Reading a nanobody's grip on a charged helical target, one mutant at a time

A single arginine stands out on this target. It sits on a helix, long and positively charged, and the starting nanobody meets it from several sides at once: an aspartate pairs with its charge, while two aromatic rings lie against it. The target is the UvrB/UvrC motif-containing protein from Amycolatopsis, perhaps one domain of it. Everything below, structures and outcomes alike, is computed by a structure prediction model; nothing has been tested in the lab.

Target sequence: MPPCGPAVEIEALTSEIAEYRRRKEAAVDAQEYTQAALIRDKEKAVERRRSELIREWAATVDPVDLAEAVVSLREMVAILRRT
Starting nanobody: QVQLVESGGGLVQAGGSLRLSCAASGSSISGYDVGWYRQAPGKQREVVATSFSGLSTAYADSVKGRFTISRDNDKNTVDLQMNNLKPEDTADYYCRALRYIGSTLTYDYWGQGTQVTVSS

Backbone model:
């Protein structure tokens, strides 16, 4: 089965984060600290978006398909969702 | 070799709008991160907005929601739409085109600037 849409988007965001990190490093090396800060803020926003997608995707995966801790995982996830 | 020419500056009342344009020549801007910077008298130059090549855009906190940067690779321009202008937006505005090879800033071009004055 080819990857679902969330997996493709997560991979694209991961590539985008790497691109921002390279630009941030180059800006720091060039002593462009205000530009580096702008890039860091954007990098962090993309990281947050990726974390949100990973969390949403993980919530759709049946914990039973994950190995030996399935019951504990289901209970912990259910608790987190109610709070 | 990229040459950048800014236009669209002027005098405007607070609450008004201006659109700055950065016209590039010599090379396509499609591979460049193109940003707008500003410098008020007695202050350090600061980044206002950047259009990252192949990526998204970013804005300084002071202009989010009021300014919009847009890139047109076909016209080889990068524009800055400035709405709800405030006296503190008064500055010289500069266009800058950056290109990185790997993690090294390899090409770095500046325009000569356009003056924006916002009266109260």
């Amino acid at each position: 089965m080819p990857p679902c849409g969330p997996a493709v988007e997560i991979e694209a965001l991961t590539s985008e984060i790497a691109e921002y990190r390279r630009r941030k490093e180059a800006a720091v090396d060039a002593q462009e600290y205000t530009q580096a800060a702008l890039i860091r803020d954007k990098e962090k926003a993309v990281e947050r978006r990726r974390s949100e997608l990973i969390r949403e995707w993980a919530a759709t995966v049946d914990p039973v398909d994950l190995a030996e801790a399935v019951v504990s995982l289901r209970e912990m996830v259910a608790i987190l969702r109610r709070t | 070799q990229v040459q950048l020419v800014e236009s669209g500056g002027g005098l405007v009342q607070a609450g008004g709008s201006l659109r700055l344009s950065c016209a590039a020549s010599g090379s396509s801007i499609s591979g460049y991160d193109v940003g707008w910077y500003r410098q008020a008298p007695g202050k350090q130059r600061e980044v206002v907005a950047t259009s990252f090549s192949g990526l998204s855009t970013a804005y300084a906190d002071s202009v989010k929601g009021r300014f919009t940067i847009s890139r047109d690779n076909d016209k080889n321009t990068v524009d800055l739409q400035m709405n709800n202008l405030k006296p503190e937006d008064t500055a010289d505005y500069y266009c800058r085109a950056l290109r990185y090879i790997g993690s090294t800033l390899t090409y770095d071009y500046w325009g000569q600037g356009t003056q924006v004055t916002v009266s109260s």

Residues are numbered straight along each chain, not by an antibody scheme. The arginine is the target's Arg23, met by the binder's Asp33, Phe52 and Tyr100. Nearby, the binder's Leu55 packs on Glu16 and Tyr20, Ala58 on Leu38 and Lys42, and Arg96 forms a salt bridge with Glu32. Each mutant below is compared with the parent sequence, the best design so far.

The first mutant is Tyr100→Thr, in CDR3. Carrying this edit, the binder is probably far weaker than the parent sequence, and the edit is dropped. Tyr100 packs on the target's Arg23 and Ala26; with threonine, the model finds no placement it trusts. Threonine is smaller and has no ring, so it probably covers too little of that surface.

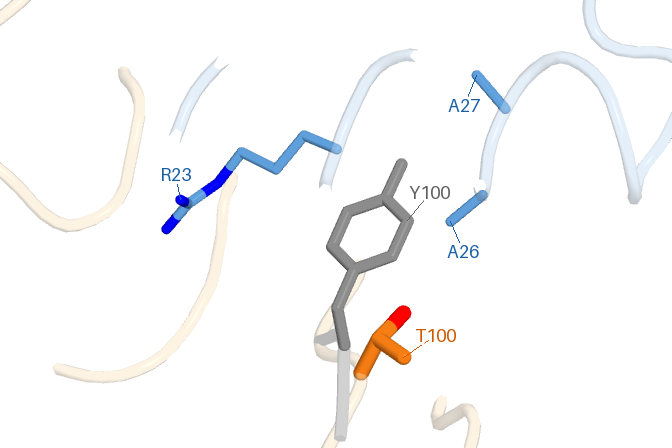
Tyr100→Thr laid onto the parent pose, with the old side chain in gray, the new one in orange and the target's Arg23, Ala26 and Ala27 in blue. In every panel, a dashed line is a polar contact in that particular model; some don't hold up in repeat predictions, and the text doesn't count them.

Next comes Arg96→Gln/Tyr100→Trp/Ser103→Phe, all in CDR3. If the binder is edited this way, it is predicted to bind the target much less strongly, so the parent sequence stands. Arg96 had its salt bridge with Glu32, Tyr100 its packing, and Ser103 only light contact with Arg22, Glu25 and Ala26. The mutant's pose is too uncertain to read. Neutral glutamine cannot replace arginine's charge, which may contribute, but the three edits can't be separated.

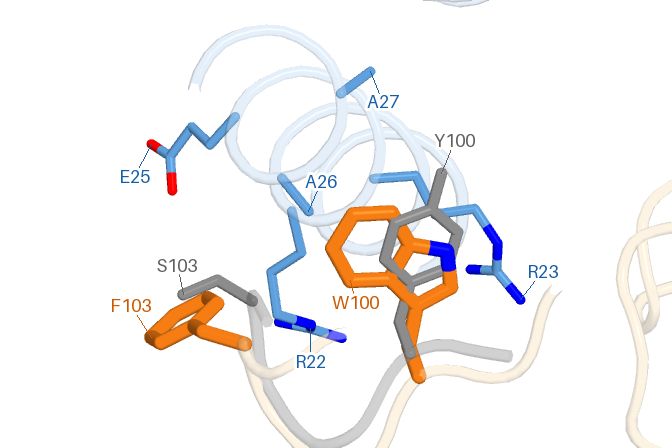
Tyr100→Trp and Ser103→Phe laid onto the parent pose, near the target's Arg22, Arg23, Glu25, Ala26 and Ala27.

Ser56→Gly changes one small residue in CDR2. Under this edit, interaction with the target is predicted to be favoured, and Gly56 joins the parent sequence. Ser56 hydrogen-bonds to Tyr20 through its backbone and also to Lys42. Glycine keeps the first bond and loses the second, while neighbouring Leu55 now packs on Arg23 too. Perhaps the smaller residue lets the loop settle closer, though the contacts alone don't prove it.

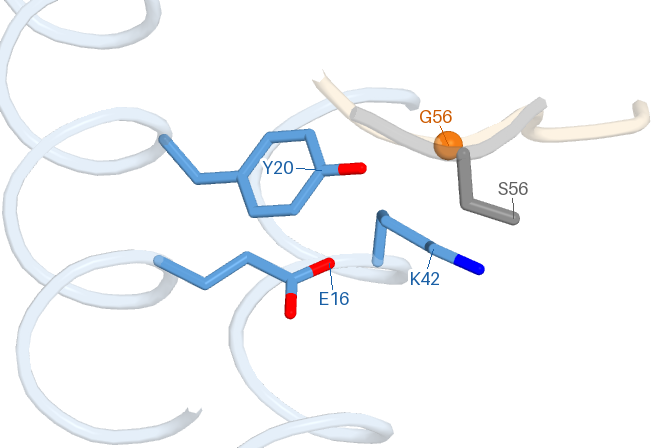
Ser56→Gly beside the target's Glu16, Tyr20 and Lys42.

Ala58→Val/Arg96→Asp/Leu98→Thr spans CDR2 and CDR3. For this mutant, binding to the target probably deteriorates sharply, and none of the edits is kept. Ala58 packs on Leu38 and Lys42, Arg96 pairs with Glu32, and Leu98 grazes Gln35; in the mutant no dependable pose emerges. Aspartate would put a negative charge where a positive one faced Glu32, a plausible source of repulsion, but the edits came together.

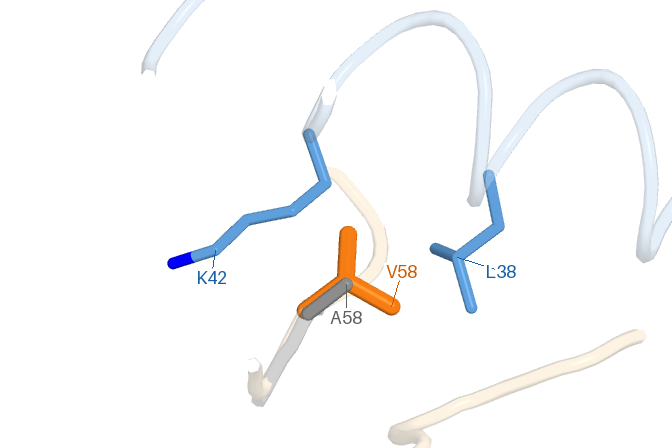
Ala58→Val laid onto the parent pose, near the target's Leu38 and Lys42.

The next mutant is Phe52→Met/Thr57→Gln/Tyr100→Leu. It yields a binder that, compared to the parent sequence, is predicted to grip the target far less firmly, so it is set aside. Phe52 packs on Tyr20, Arg23 and Ile39, Tyr100 on Ala26, and the backbone of Thr57 hydrogen-bonds to Lys42. The model can't place the mutant with confidence. Two aromatic rings vanish at once, which may matter, though no single edit can be blamed.

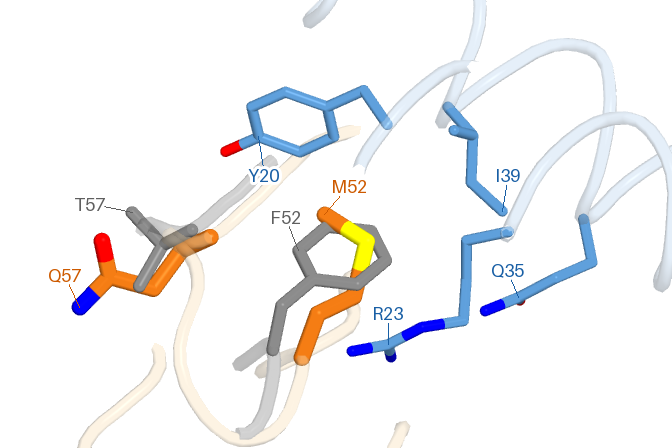
Phe52→Met and Thr57→Gln near the target's Tyr20, Arg23, Gln35 and Ile39.

Now Leu55→Arg/Ala58→Pro/Ser103→Arg. Introduce these and what you get is a large predicted decline in binding; the parent sequence is unchanged. Leu55 had packed on Glu16, Glu19, Tyr20 and Arg23. Here the binder docks differently: the Arg55 side chain hydrogen-bonds to the backbone of Gln31, Pro58 has no lasting contact, and Arg103 pairs with Glu25 and Asp29 and packs on Val28. The new salt bridges probably don't make up for the packing given up.

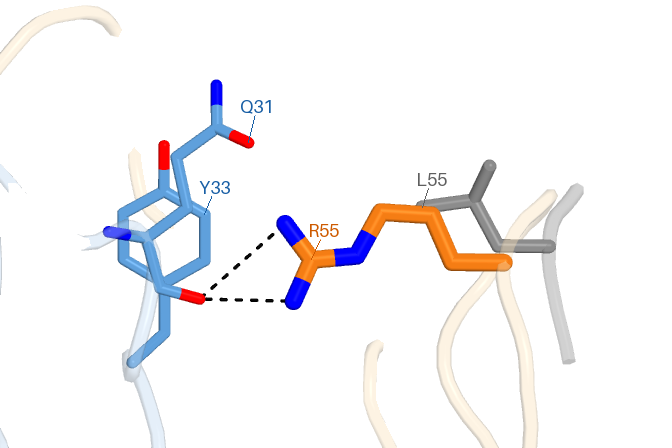
Leu55→Arg, with the old binder laid onto the new pose, near the target's Gln31 and Tyr33.

Ala58→Tyr/Ser103→Arg/Leu105→Glu follows. Carrying these edits, the binder is probably much weaker than the parent sequence, and they are not kept. Tyr58 still packs on Leu38 but loses Lys42, Arg103 merely skims Asp29, and Glu105 gives up Leu105's light touch on Ala30 and Glu32. Phe52, Leu98 and Tyr100 each gain a contact, while Val47, Thr50 and Leu55 each lose one. A negative charge near Glu32 may be unwelcome, but the edits aren't separated.

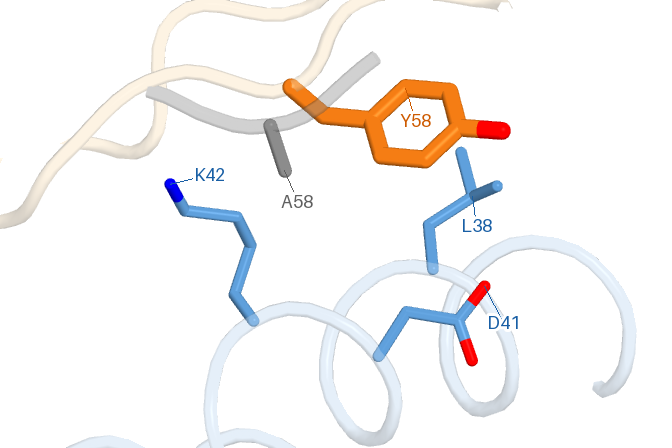
Ala58→Tyr near the target's Leu38, Asp41 and Lys42.

Leu55→Ile/Thr57→Val/Arg96→Lys is a gentle-looking set. If the binder is edited this way, it is nonetheless predicted to bind the target far less strongly, and the parent sequence stays. Before, Leu55 packs against the helix, the backbone of Thr57 bonds to Lys42, and Arg96 pairs with Glu32. Afterwards the pose is unreliable. Isoleucine is still greasy and lysine still positive, so the contacts don't explain so large a drop.

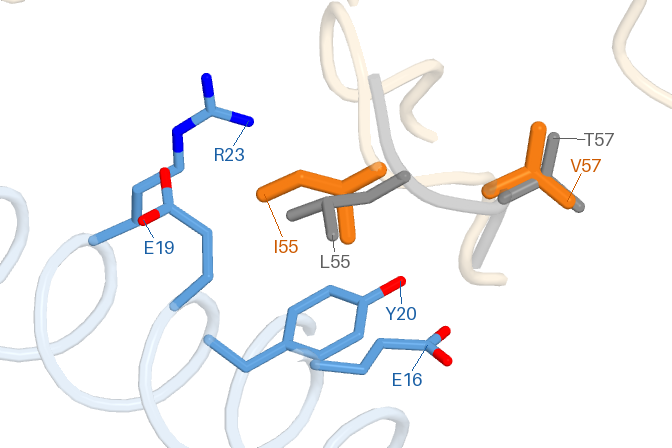
Leu55→Ile and Thr57→Val near the target's Glu16, Glu19, Tyr20 and Arg23.

Ala58→Trp is tried alone. Under this edit, interaction with the target is predicted to be disfavoured, and alanine remains. Yet Trp58 keeps the packing on Leu38 and Lys42 and adds a hydrogen bond to Asp41, while Phe52 and Leu98 gain contacts. Against that, Val47 loses Thr34 and Thr50 its hydrogen bond to Gln35. Those losses may be the cost of fitting a large ring, but the contacts don't settle it.

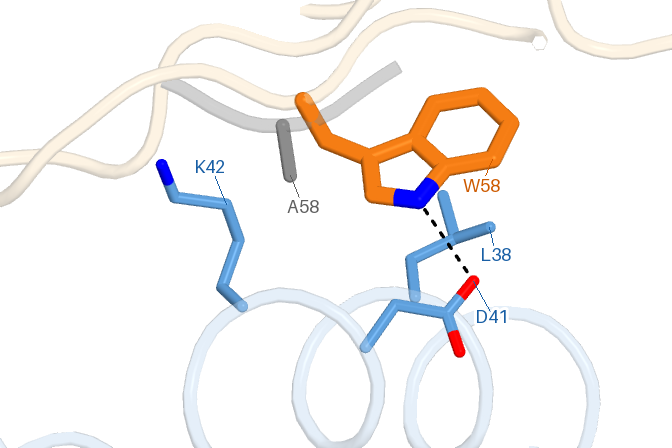
Ala58→Trp near the target's Leu38, Asp41 and Lys42.

Leu105→Tyr is another single edit, in CDR3. For this mutant, binding to the target probably deteriorates badly, and it goes no further. Leu105 only brushes Ala30 and Glu32, yet with tyrosine the model no longer commits to a pose. The likeliest reason is size: a bulky ring may not fit where leucine just skims the surface.

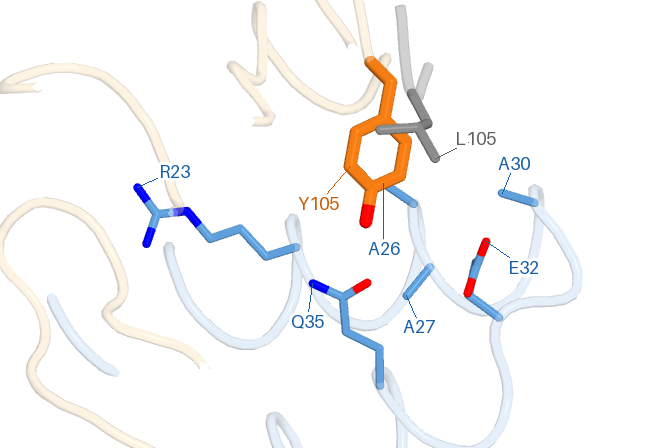
Leu105→Tyr near the target's Arg23, Ala26, Ala27, Ala30, Glu32 and Gln35.

Thr57→Gln/Ala58→Tyr/Tyr59→Ile rewrites three neighbours in CDR2. It yields a binder that, compared to the parent sequence, is predicted to grip the target much less firmly, so all three are dropped. The originals offer a backbone hydrogen bond to Lys42, packing on Leu38 and Lys42, and a light touch on Leu38. No trustworthy arrangement replaces them, and nothing here shows which edit does the harm.

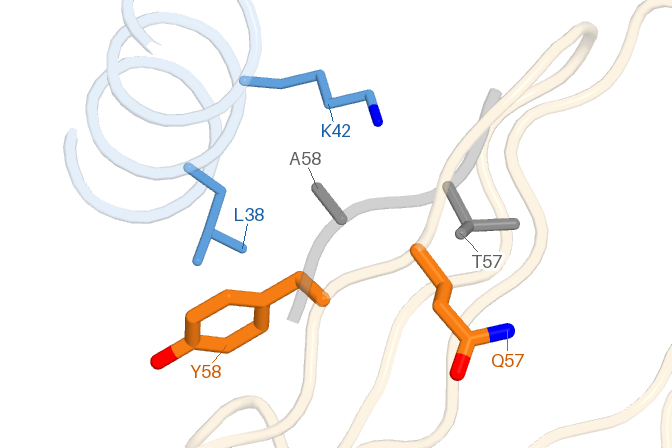
Ala58→Tyr and Thr57→Gln near the target's Leu38 and Lys42.

Tyr59→Asn takes one of those positions alone. Introduce it and what you get is essentially no predicted shift in binding; the parent sequence keeps tyrosine. Both residues make only a glancing contact with Leu38. The ring probably contributes little here, since a smaller polar side chain does as well.

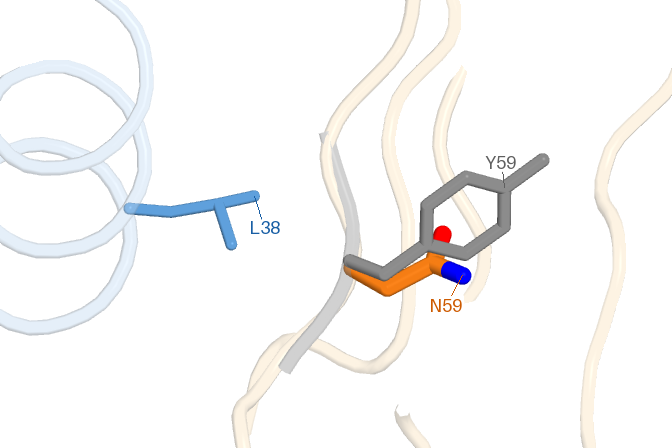
Tyr59→Asn near the target's Leu38.

Ala58→Ile/Thr104→Ser/Thr106→Arg joins CDR2 and CDR3. Carrying these edits, the binder is probably stronger than the parent sequence, and all three are carried forward. Ile58 keeps the packing on Leu38 and Lys42, Ser104 is as contact-free as Thr104 was, and Arg106 now lightly touches Ala30 and Glu32. Val47 loses Thr34 and Leu38, and Thr50 its bond to Gln35. Arginine's positive charge near Glu32 may help, though the edits share the credit.

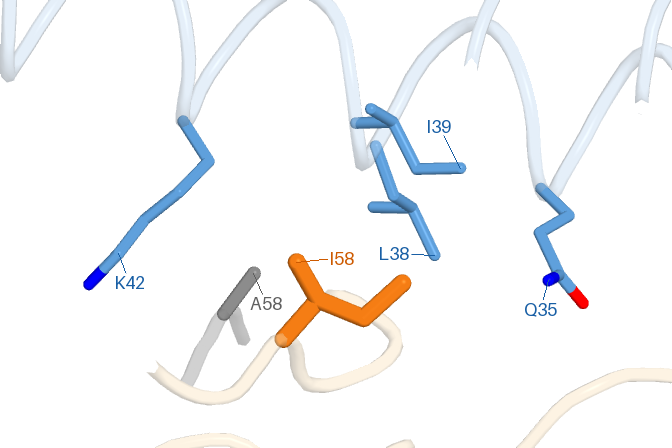
Ala58→Ile near the target's Gln35, Leu38, Ile39 and Lys42.

Phe52→Ile/Gly54→Tyr/Arg106→Tyr comes next. If the binder is edited this way, it is predicted to bind the target far less strongly, and the parent sequence holds. Phe52 packs on Tyr20, Arg23 and Ile39, Gly54 touches nothing, and Arg106 lies near Glu32. The mutant has no pose worth interpreting. Losing both the phenylalanine ring and the arginine charge may hurt, but the new Tyr54 could be to blame as well.

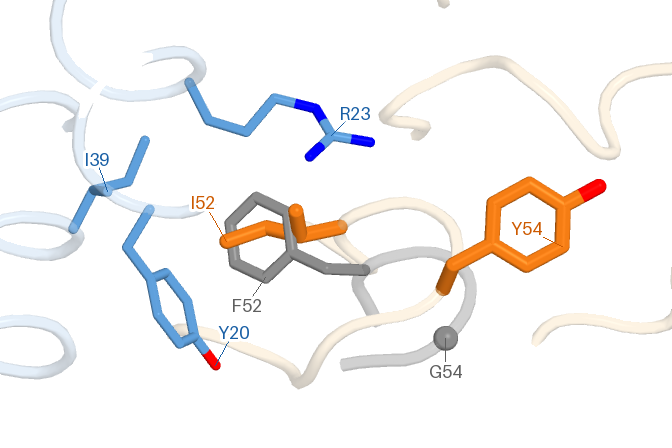
Phe52→Ile and Gly54→Tyr near the target's Tyr20, Arg23 and Ile39.

Ile58→Trp/Leu105→Asn/Asp108→Ser returns tryptophan to position 58 in a changed setting. Under these edits, interaction with the target is predicted to be favoured, and all three enter the parent sequence. Trp58 packs on Leu38 and Lys42 and hydrogen-bonds to Asp41; Asn105 grazes Asp29 and Ala30; Ser108 makes no contact. Phe52 shifts from Arg23 toward Leu38 and Lys42, and Val47 regains Leu38. Tryptophan's larger surface may help here, but its share can't be isolated.

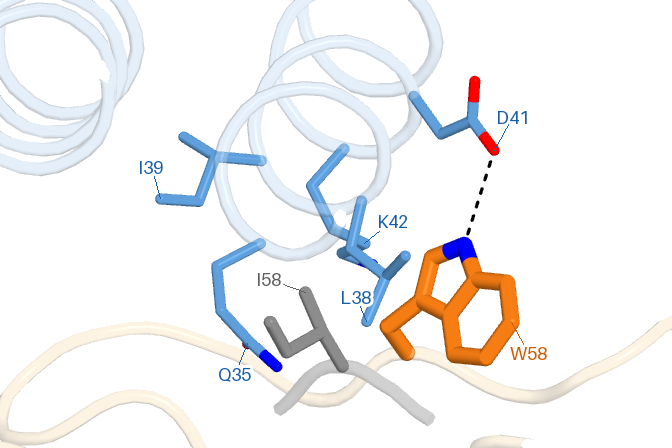
Ile58→Trp near the target's Gln35, Leu38, Ile39, Asp41 and Lys42.

Phe52→Asp is a single edit in CDR2. For this mutant, binding to the target probably deteriorates severely, and phenylalanine stays. Phe52 now packs on Tyr20, Leu38, Ile39 and Lys42; with aspartate the predicted pose falls apart. A small charged side chain is a poor substitute for a ring among greasy neighbours, which is the likely reason.

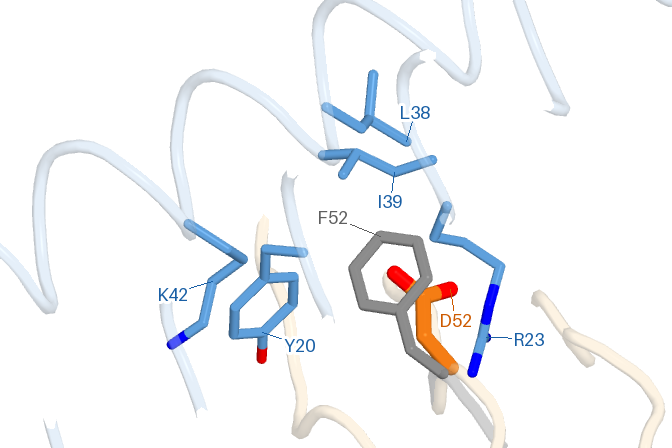
Phe52→Asp laid onto the parent pose, near the target's Tyr20, Arg23, Leu38, Ile39 and Lys42.

Trp58→Asn tests the tryptophan directly. It yields a binder that, compared to the parent sequence, is predicted to grip the target far less firmly, and it is rejected. Trp58's packing and its bond to Asp41 disappear; the Asn58 side chain instead hydrogen-bonds to the backbone of Leu38. Ser104 also loses its side-chain bond to the backbone of Asp29. One new hydrogen bond probably can't repay the lost packing.

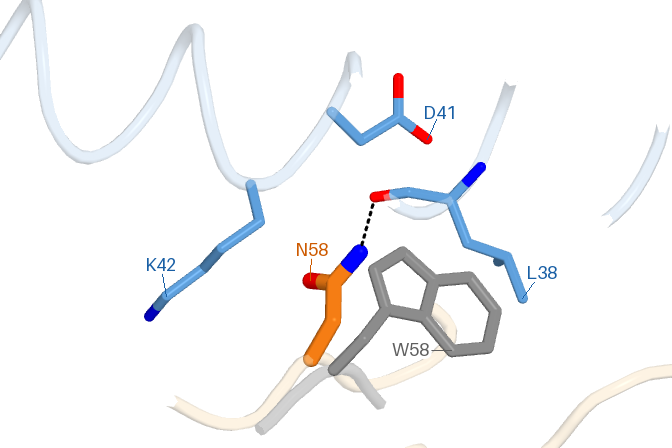
Trp58→Asn near the target's Leu38, Asp41 and Lys42.

Trp58→Ala/Arg106→Ser/Ser108→Asp reverses or alters three earlier gains. Introduce these and what you get is a large predicted decline in binding, so the parent sequence is kept. Ala58 still packs on Leu38 and Lys42 but lacks the bond to Asp41. Arg106 had packed on Ala30 and Glu32 and paired with Glu32; Ser106 does neither, and Asp108 brings a negative charge close to Glu32. Lost attraction and added repulsion there may both contribute.

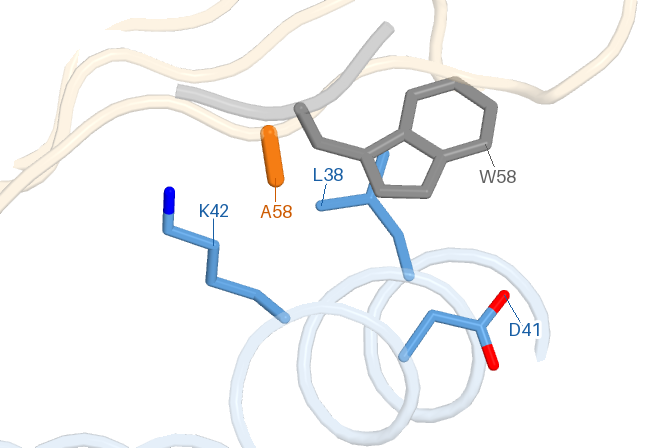
Trp58→Ala near the target's Leu38, Asp41 and Lys42.

The best design overall is therefore the one that took in Trp58, Asn105 and Ser108, on top of Gly56, Ser104 and Arg106. It is predicted to bind far better than the starting nanobody, in a pose the model holds with confidence.

Final nanobody: QVQLVESGGGLVQAGGSLRLSCAASGSSISGYDVGWYRQAPGKQREVVATSFSGLGTWYADSVKGRFTISRDNDKNTVDLQMNNLKPEDTADYYCRALRYIGSSNRYSYWGQGTQVTVSS

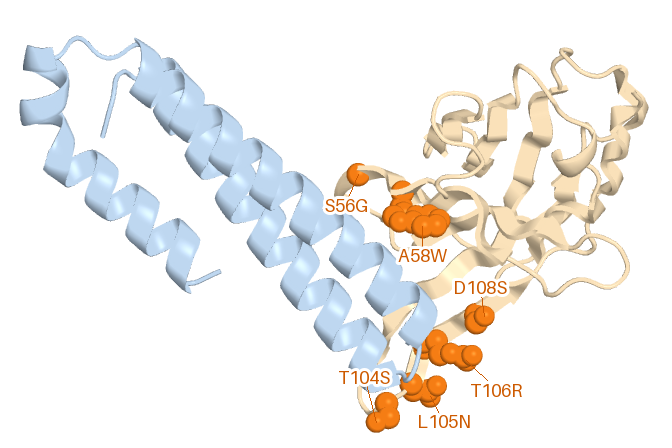
The whole final complex, target in pale blue and binder in pale orange, with the side chains that differ from the start as orange spheres.

What does this target want from a binder? The predictions favor an aromatic patch flanked by positive charge. Position 52 should stay phenylalanine, against Tyr20, Leu38, Ile39 and Lys42: aspartate alone ruins the prediction, and methionine and isoleucine appear only in failing groups. Position 100 favors tyrosine, packed along Arg23 to Glu32; threonine alone fails badly. Leu55 is best left as it is, though its replacements were never tested singly.

Position 58 depends on its surroundings. Tryptophan alone on the earlier parent is predicted to be worse, yet it belongs to the best design, where swapping it for asparagine is very costly. A large ring that packs on Leu38 and Lys42 and reaches Asp41 seems to need the right CDR3 beside it.

Glu32 calls for positive charge, from Arg96 and Arg106, and Asp33 answers Arg23 in the same way with a negative one. Acidic residues near Glu32 look risky, although they were only tried in combinations. Glycine suits position 56, position 59 tolerates asparagine, and position 105 should avoid tyrosine's bulk, with asparagine acceptable in the final setting. The broader lesson is to protect the packing first, then match the charges, and to retest a rejected side chain when its neighbours change.